# Shaping a minibinder for thymidylate kinase

The starting design is a 72-residue helical minibinder that lays its first two helices against thymidylate kinase from Pseudomonadota.

Target sequence: MKPQFIVFEGLDGSGTSTQASMLEKAYLTSGYKVMLTSEPSSGPVGNMIRQAFKGRVKFQENAQHFDHQMAYLFSADRFDHLYNDTDGVTQMMSRGFSVISTRYYFSSFAYHCTQDSDWELVQRLNKDFPDPDLVVYLRNPVDESVRRLGNRPILDSYEKADKLKIVSENYERVMSEYKGKKLILDATLDPNYIHKIVMQQLKLLYE

Starting design: GFTVEDLKELIKLLREFYDKFKEKVKGNGDEEDIKIIKQSLKILIKIIKVMMGDVDDEELKKLVEEFEKELQ

Computed backbone of the complex, before any changes:
């Protein structure tokens, strides 16, 4: 079987990790070599990103400047995740492993772009990275993501809802512009049904 | 890809990260935390050098060298 690079994308709470784990299990059960991974990666740049999100370091208070900085950090992490000699995606695939990642450069377009200049930056930083063999976009209604915010002050909830709306719109744009193999699925469907559709698509890739 | 100016921007961002991290942990028994972050930054500088390849830009080379020296 030819190694595949498969990516799951979607808003937080869309089930990307669940579907990635189900697919990993299906690969292992079928006797195929597979690596499950994610972005930010477990590498040194990914660790820095996680420390920034934990609030140990605050790069910028301005949201646009923060997105700008995240575009650089995530792209650097992505470079290392793809190409490092130990367990980089391309190295693992050369060893016969399929690679399943939750999140890839699609997330940078989704999460790190508030203005048109942000889109151009993300595009420049990421244009030379390889496309996956399949990207699965789990489309989740913004209203469901917002409801998980609880009883926060209305300003904070409104600001988070505004950000999630921008992220959702950016996902729709990047997926509509993407010319590689994609599968767009309603995240509110039964997880086993989603998994079945993903498995059916990958059988076509094997043939 | 990363242009020369993108690589310079990335290095400046990493120096800012390190400076702010040092300020945040200052005076709180912070030596192990600083050690861990230094190790991560040293590896990231190696990644940046791979991204640079054979780029012949003196300002970029100086930025890399100065940050490496600071991380020692």
């Amino acid at each position: 079987m030819k190694p595949q690079f498969i990516v799951f994308e979607g808003l937080d709470g869309s089930g990307t990790s669940t579907q990635a784990s189900m697919l990993e299990k299906a690969y292992l059960t079928s006797g195929y070599k597979v690596m499950l991974t994610s972005e930010p990666s477990s590498g040194p740049v990914g660790n820095m990103i996680r420390q920034a999100f934990k609030g140990r370091v605050k790069f910028q208070e301005n949201a646009q400047h923060f997105d700008h900085q995240m575009a650089y950090l995530f792209s650097a992490d992505r470079f290392d995740h793809l190409y490092n000699d130990t367990d980089g995606v391309t190295q693992m695939m050369s060893r016969g492993f399929s690679v399943i990642s939750t999140r890839y450069y699609f997330s940078s377009f989704a999460y790190h772009c508030t203005q048109d200049s942000d889109w151009e930056l993300v595009q420049r930083l990421n244009k030379d990275f390889p496309d996956p063999d399949l990207v699965v976009y789990l489309r989740n209604p913004v209203d469901e993501s917002v409801r998980r915010l609880g009883n926060r002050p209305i300003l904070d909830s409104y600001e988070k809802a505004d950000k999630l709306k921008i992220v959702s719109e950016n996902y729709e744009r990047v997926m509509s512009e993407y010319k590689g193999k994609k599968l767009i699925l309603d995240a509110t469907l039964d997880p086993n049904y989603i998994h079945k559709i993903v498995m059916q698509q990958l059988k076509l890739l094997y043939e | 890809g990363f242009t020369v100016e993108d690589l310079k921007e990335l290095i400046k961002l990493l120096r800012e990260f390190y400076d702010k991290f040092k300020e945040k942990v200052k005076g709180n028994g912070d030596e192990e935390d600083i050690k861990i972050i230094k190790q991560s930054l040293k590896i990231l500088i190696k990644i940046i050098k791979v991204m640079m390849g054979d780029v012949d830009d003196e300002e970029l080379k100086k930025l890399v060298e100065e940050f490496e020296k600071e991380l020692q």

The binder's N-terminus sits beside target R124, L125 and D128. Helix 1 runs past target Y72 toward the loop spanning G55 to F59, while helix 2 covers target P44, M48 and F79.

All structures and binding outcomes here are computed, not measured. Each round edits the incumbent, the best design so far. Edited positions belong to the binder, and their contact partners to the target.

## Round 1

Problem: F2, in the N-terminal loop, packs against target S75, A76 and L125. E9 in helix 1 touches Y72, and M51 in helix 2 touches A76 and F79. Is the F2M, E9N, M51L variant predicted to enhance affinity, reduce it or leave it alone?

Solution: Reduce it, so the starting design stays. The variant cannot be placed reliably on the target, and no single edit can be blamed.

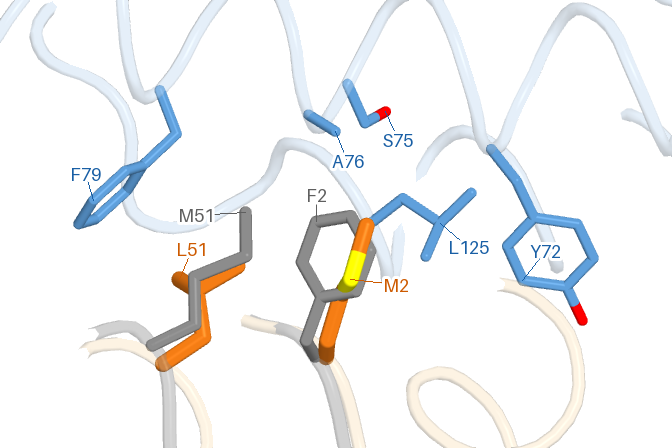
F2M and M51L near target Y72, A76 and F79, with old side chains gray, new ones orange and target residues blue. Each close-up shows one of several predicted models, with close polar atoms joined by dashes; the text goes by what most predictions agree on, which may be fewer bonds.

## Round 2

Problem: K20 in helix 1 hydrogen-bonds to the backbone of target K58. How does K20R stack up against the incumbent on predicted binding?

Solution: Roughly level, and it is not adopted. Arginine trades the bond for packing against target F59, perhaps an even exchange.

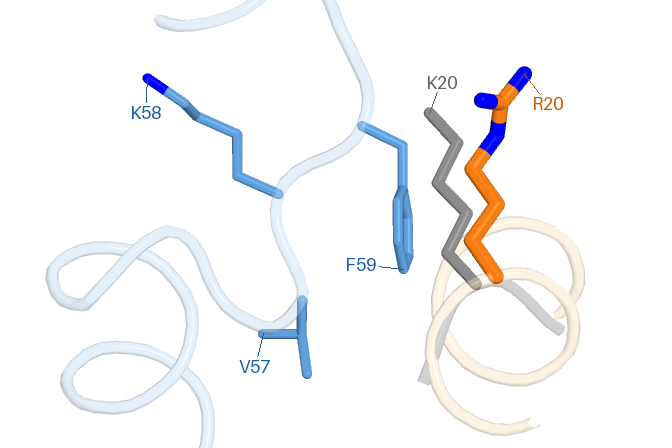
K20R beside target V57, K58 and F59.

## Round 3

Problem: L13 in helix 1 contacts target F59, Q69 and L73. In helix 2, I43 meets P44 and I47 meets D80. Is predicted binding preserved, improved or reduced following L13I, I43R and I47L?

Solution: Greatly improved, and all three edits carry forward. I13 adds target Y72 to its contacts, L47 adds F79, and R43 only grazes P44. Binder E9 and E16 gain hydrogen bonds to target H68 and Q69. Helix 1 may be seating more snugly, though the credit cannot be divided.

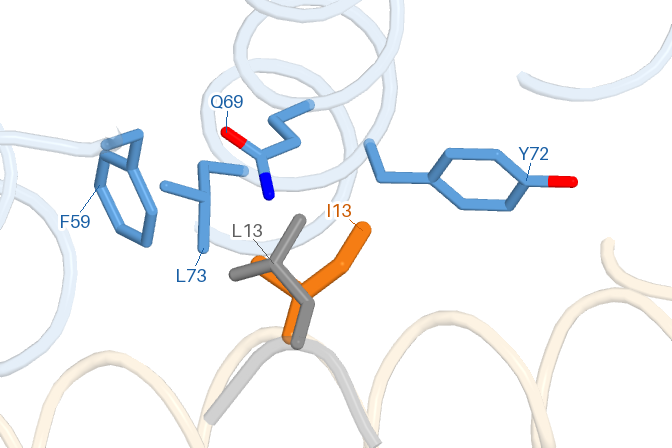
L13I among target F59, Q69, Y72 and L73.

## Round 4

Problem: D6 in helix 1 hydrogen-bonds to target Y72, packs against Y72 and L125, and forms a salt bridge with R124. D6E: keep or toss?

Solution: Toss; predicted binding worsens sharply. The salt bridge survives, but the Y72 bond goes, as does binder G1's backbone bond to target R124. Glutamate has the same charge with one more carbon, so reach probably matters here.

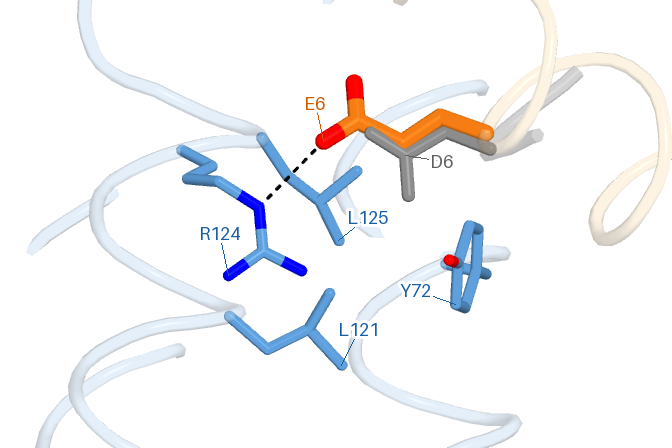
D6E with target Y72, R124 and L125.

## Round 5

Problem: E16 in helix 1 hydrogen-bonds to target Q69 and lies near the like-charged E61. L47 rests on target F79 and D80. How would you describe the predicted impact of E16D with L47Q?

Solution: Negligible, most likely, so the incumbent stands. The shorter D16 hardly reaches target Q69, while Q47 keeps its packing and bonds to the A76 backbone. Loss and gain may cancel.

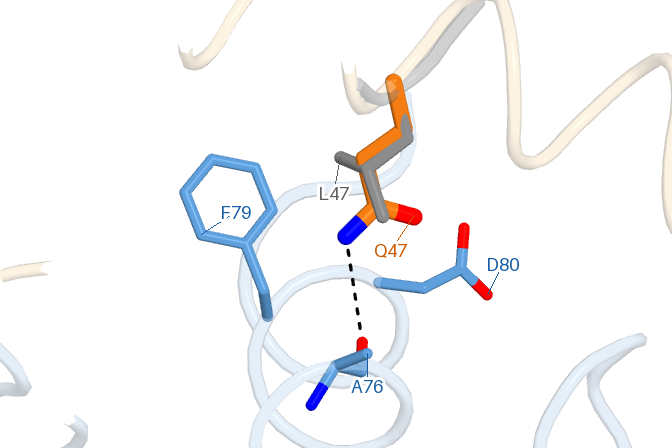
L47Q beside target A76, F79 and D80.

## Round 6

Problem: Binder F2 lies against target S75 and L125. Is F2Y expected to harm or help the complex?

Solution: Harm it badly, so it is dropped. Tyrosine adds hydrogen bonds to target S75 and the backbones of Y72 and A76, yet binder L10 loses contact with Y72. Fitting in the hydroxyl may cost more in desolvation and packing than its bonds repay.

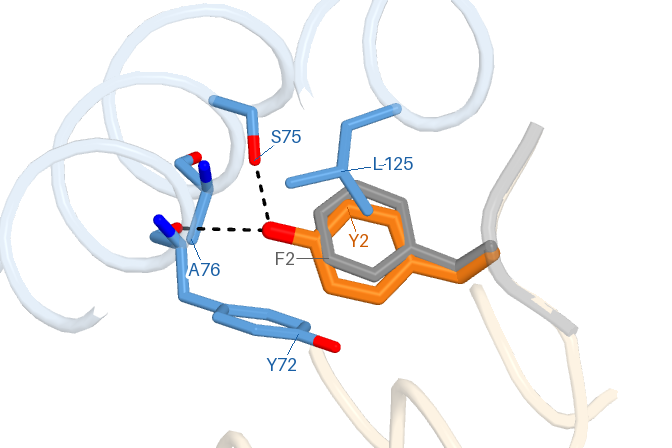
F2Y among target Y72, S75, A76 and L125.

## Round 7

Problem: In helix 2, L41 touches target M48, and L47 touches F79 and D80. Would you class L41Y with L47H as affinity-enhancing, affinity-reducing or neutral?

Solution: Neutral in the prediction, and neither is kept. Both rings retain the old contacts, and H47 adds a hydrogen bond to target D80. With aromatic and acidic neighbors, position 47 seems to accept greasy or polar side chains.

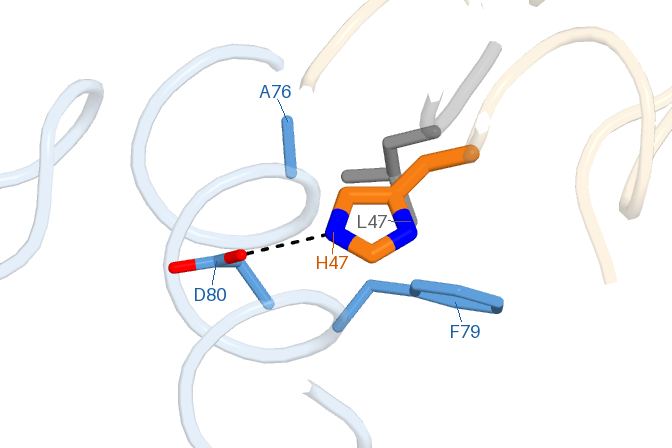
L47H beside target A76, F79 and D80.

## Round 8

Problem: S40 in helix 2 packs against target P44, while K69 in helix 3 has no lasting target contact. Where does S40N with K69E stand against the incumbent?

Solution: About even in predicted binding, so the incumbent remains. N40 still touches target P44 and E69 stays off the interface, consistent with little change.

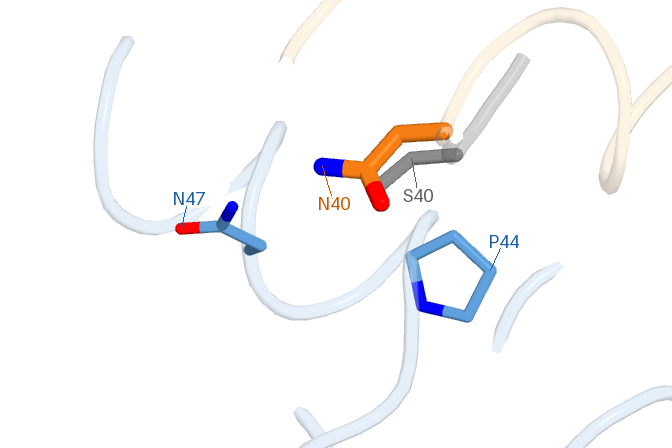
S40N next to target P44 and N47.

## Round 9

Problem: F21 in helix 1 touches target V57, and S40 touches P44. Do F21L and S40N preserve, improve or reduce predicted binding?

Solution: They improve it, and both carry forward. L21 keeps the V57 contact, N40 hydrogen-bonds to the target P44 backbone, and binder L44 picks up target P44 and M48. S40N brought no gain alongside K69E, so the smaller residue at 21 may help helix 2 settle, but F21L is not tested alone.

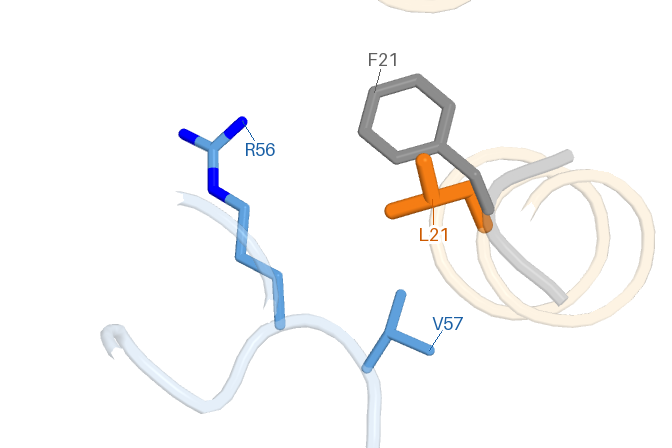
F21L beside target R56 and V57.

## Round 10

Problem: The N-terminal G1 bonds through its backbone to target R124 and D128. E9 bonds to H68 and touches Y72, while K20 touches V57 and bonds to the K58 and F59 backbones. G1K, E9H and K20P: keep or toss?

Solution: Toss; predicted binding falls steeply. The bonds to target R124 and H68 disappear, and P20 loses hold of the target loop. Proline may also distort helix 1, though any of the edits could contribute.

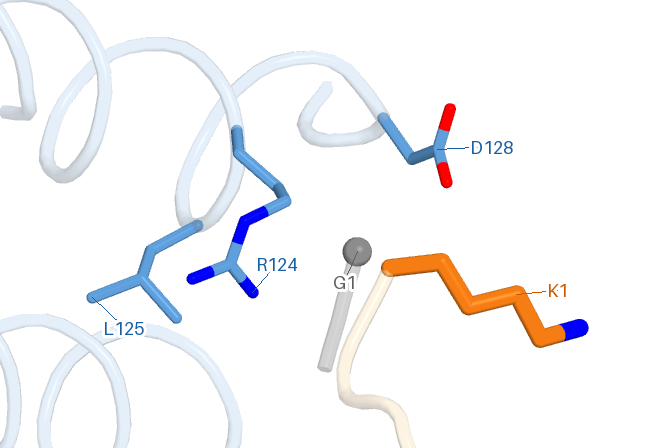
G1K near target R124, L125 and D128.

## Round 11

Problem: G1 has no side chain and holds target R124 and D128 by its backbone. What impact is G1M expected to have on binding?

Solution: Negative, most likely, so glycine stays. M1 packs against target F79, D128 and F129, but the R124 bond is lost and binder F2 leaves target A76. These exchanges do not clearly explain the decline.

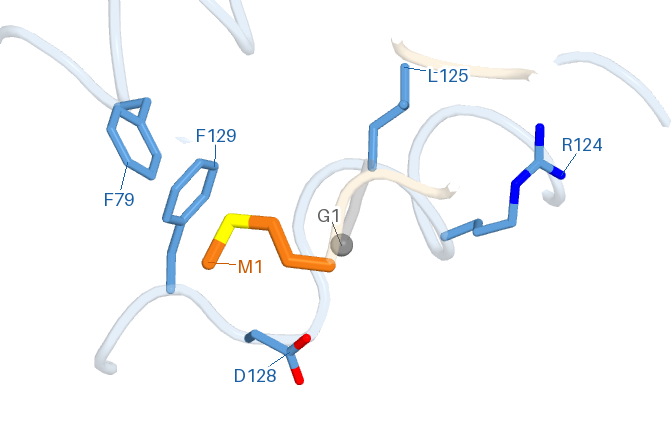
G1M among target F79, R124, D128 and F129.

## Round 12

Problem: In helix 2, L41 contacts target M48 and M51 contacts target F79. Is L41H with M51F harmful or helpful?

Solution: Neither; the pair is predicted to be roughly neutral and is set aside. H41 lets go of target M48, while F51 covers A76 and F79. The M48 contact may be dispensable, or the new ring may compensate.

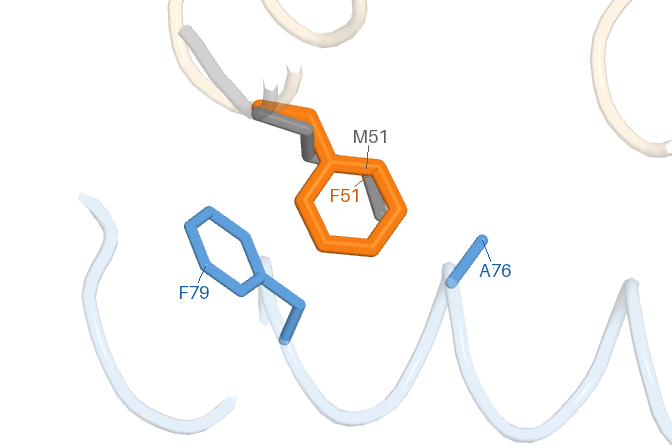
M51F against target A76 and F79.

## Round 13

Problem: Binder L44 in helix 2 packs against target P44, V45 and M48. Is L44V affinity-enhancing, affinity-reducing or neutral?

Solution: Affinity-enhancing in the prediction, so it joins the incumbent. Valine gives up target M48, but binder N40 gains a hydrogen bond to target N47, and K24 gains one to the G55 backbone. A smaller side chain plausibly lets its neighbors approach more closely.

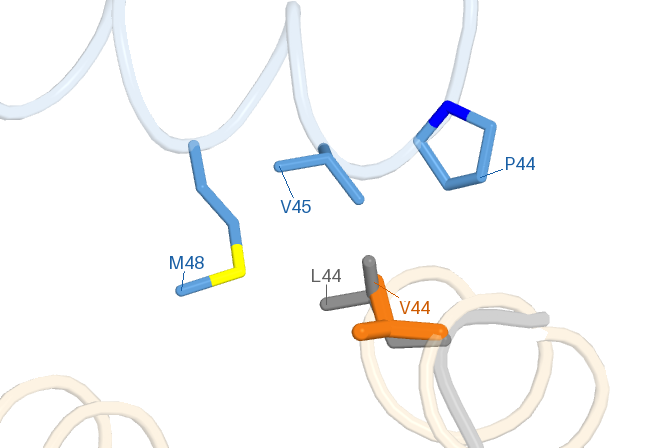
L44V beside target P44, V45 and M48.

## Round 14

Problem: D6 engages target Y72, R124 and L125, and I13 packs against Q69, Y72 and L73. How does D6F with I13F compare with the incumbent?

Solution: Far behind it in predicted binding, and it is discarded. No dependable pose emerges. Phenylalanine cannot make the aspartate's polar bonds, and either ring might crowd target Y72.

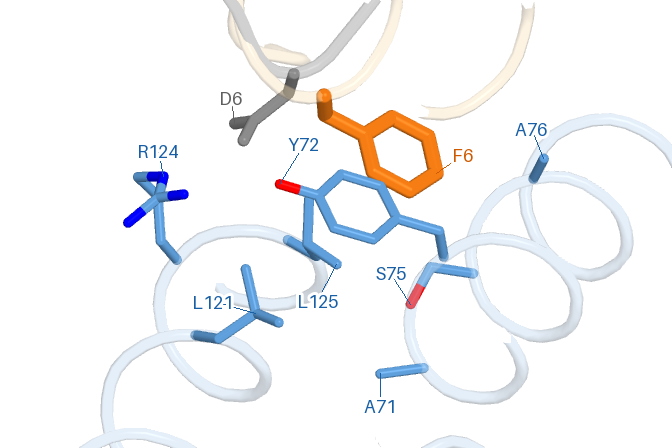
D6F, overlaid on the incumbent's pose, near target Y72, R124 and L125.

## Round 15

Problem: G1 bonds to target R124 and D128. In helix 1, V4 has no regular target contact and E16 bonds to Q69. Is predicted binding preserved, improved or reduced after G1H, V4A and E16Q?

Solution: Preserved, and the incumbent holds. Q16 keeps the Q69 bond and A4 stays clear of the target. H1 bonds to target D128 and touches F129 but loses R124, so that backbone bond appears not to be essential.

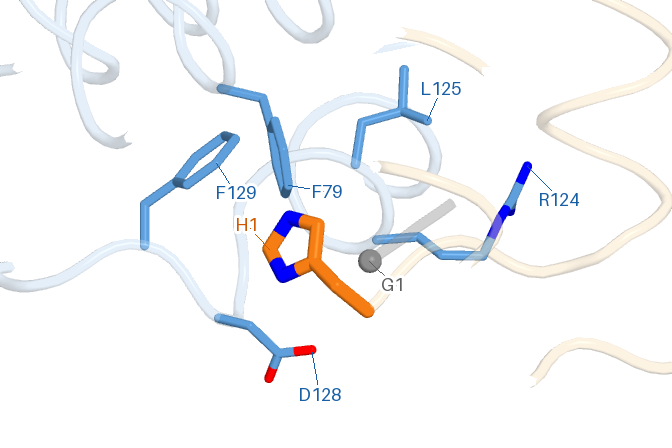
G1H near target R124, D128 and F129.

## Round 16

Problem: I13 sits against target Q69, Y72 and L73, while K20 holds the loop from V57 to F59. I13Y with K20E: keep or toss?

Solution: Toss; predicted binding worsens. Y13 trades target L73 for H65, and E20 loses the loop. The bonds from binder E9 and E16 to target H68 and Q69 also vanish. Tyrosine may displace helix 1, and glutamate cannot donate hydrogen bonds to backbone carbonyls, but the effects are not separable.

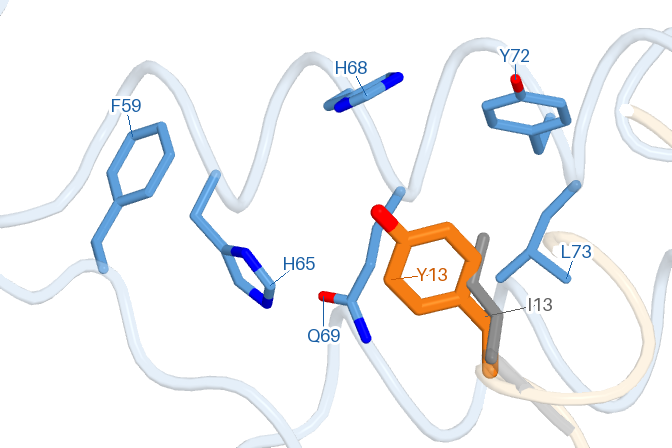
I13Y among target H65, Q69, Y72 and L73.

## Round 17

Problem: D6 bonds to target Y72 and R124, L21 touches R56 and V57, and L47 touches F79 and D80. What is the expected impact of D6R, L21V and L47M on binding?

Solution: Strongly negative, most likely, and none is kept. The variant has no trustworthy pose. Placing a positive charge beside target R124 is a plausible cause, although the other edits may share the blame.

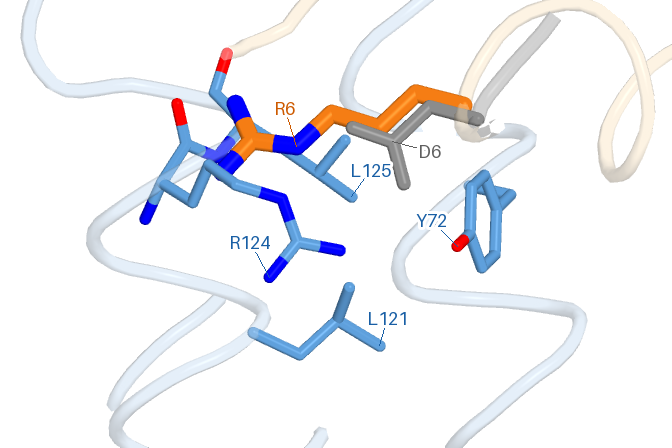
D6R, overlaid on the incumbent's pose, near target Y72, R124 and L125.

## The final design

The best design comes from round 13 and carries L13I, F21L, S40N, I43R, L44V and I47L. It is predicted to bind far better than the start, with a confidently modelled interface.

Final design: GFTVEDLKELIKILREFYDKLKEKVKGNGDEEDIKIIKQNLKRVIKLIKVMMGDVDDEELKKLVEEFEKELQ

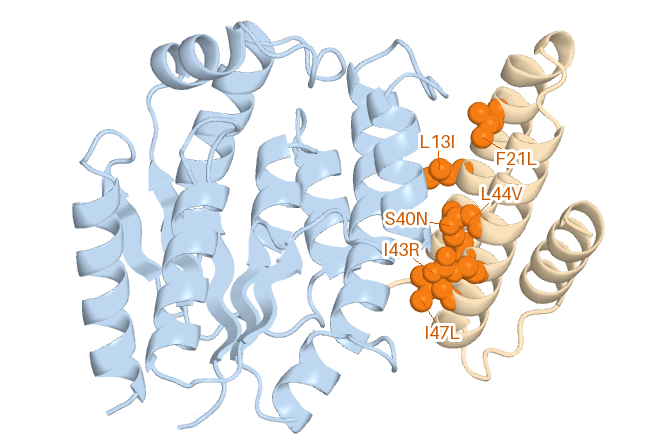
The final complex, with the target pale blue, the binder pale orange and side chains that differ from the start as orange spheres.

## What this target wants

The predictions favor aspartate at binder position 6, bridging target Y72 and R124, and phenylalanine at 2, packed against S75 and L125. Even the conservative D6E and F2Y are costly. Glycine suits position 1, although histidine is tolerated alongside other edits.

Along helix 1, they favor isoleucine at 13 against target Y72 and L73, flanked by hydrogen-bonding side chains at 9 and 16. Lysine or arginine at 20 and leucine at 21 suit the target loop around V57. On helix 2, they favor a compact valine at 44, with asparagine at 40 bonding to target P44 and N47. Positions 41 and 47 appear more forgiving.

Aromatic rings at 13 and proline or glutamate at 20 look best avoided, though each appears only in combined edits. Throughout, the predictions reward fit more than added contacts.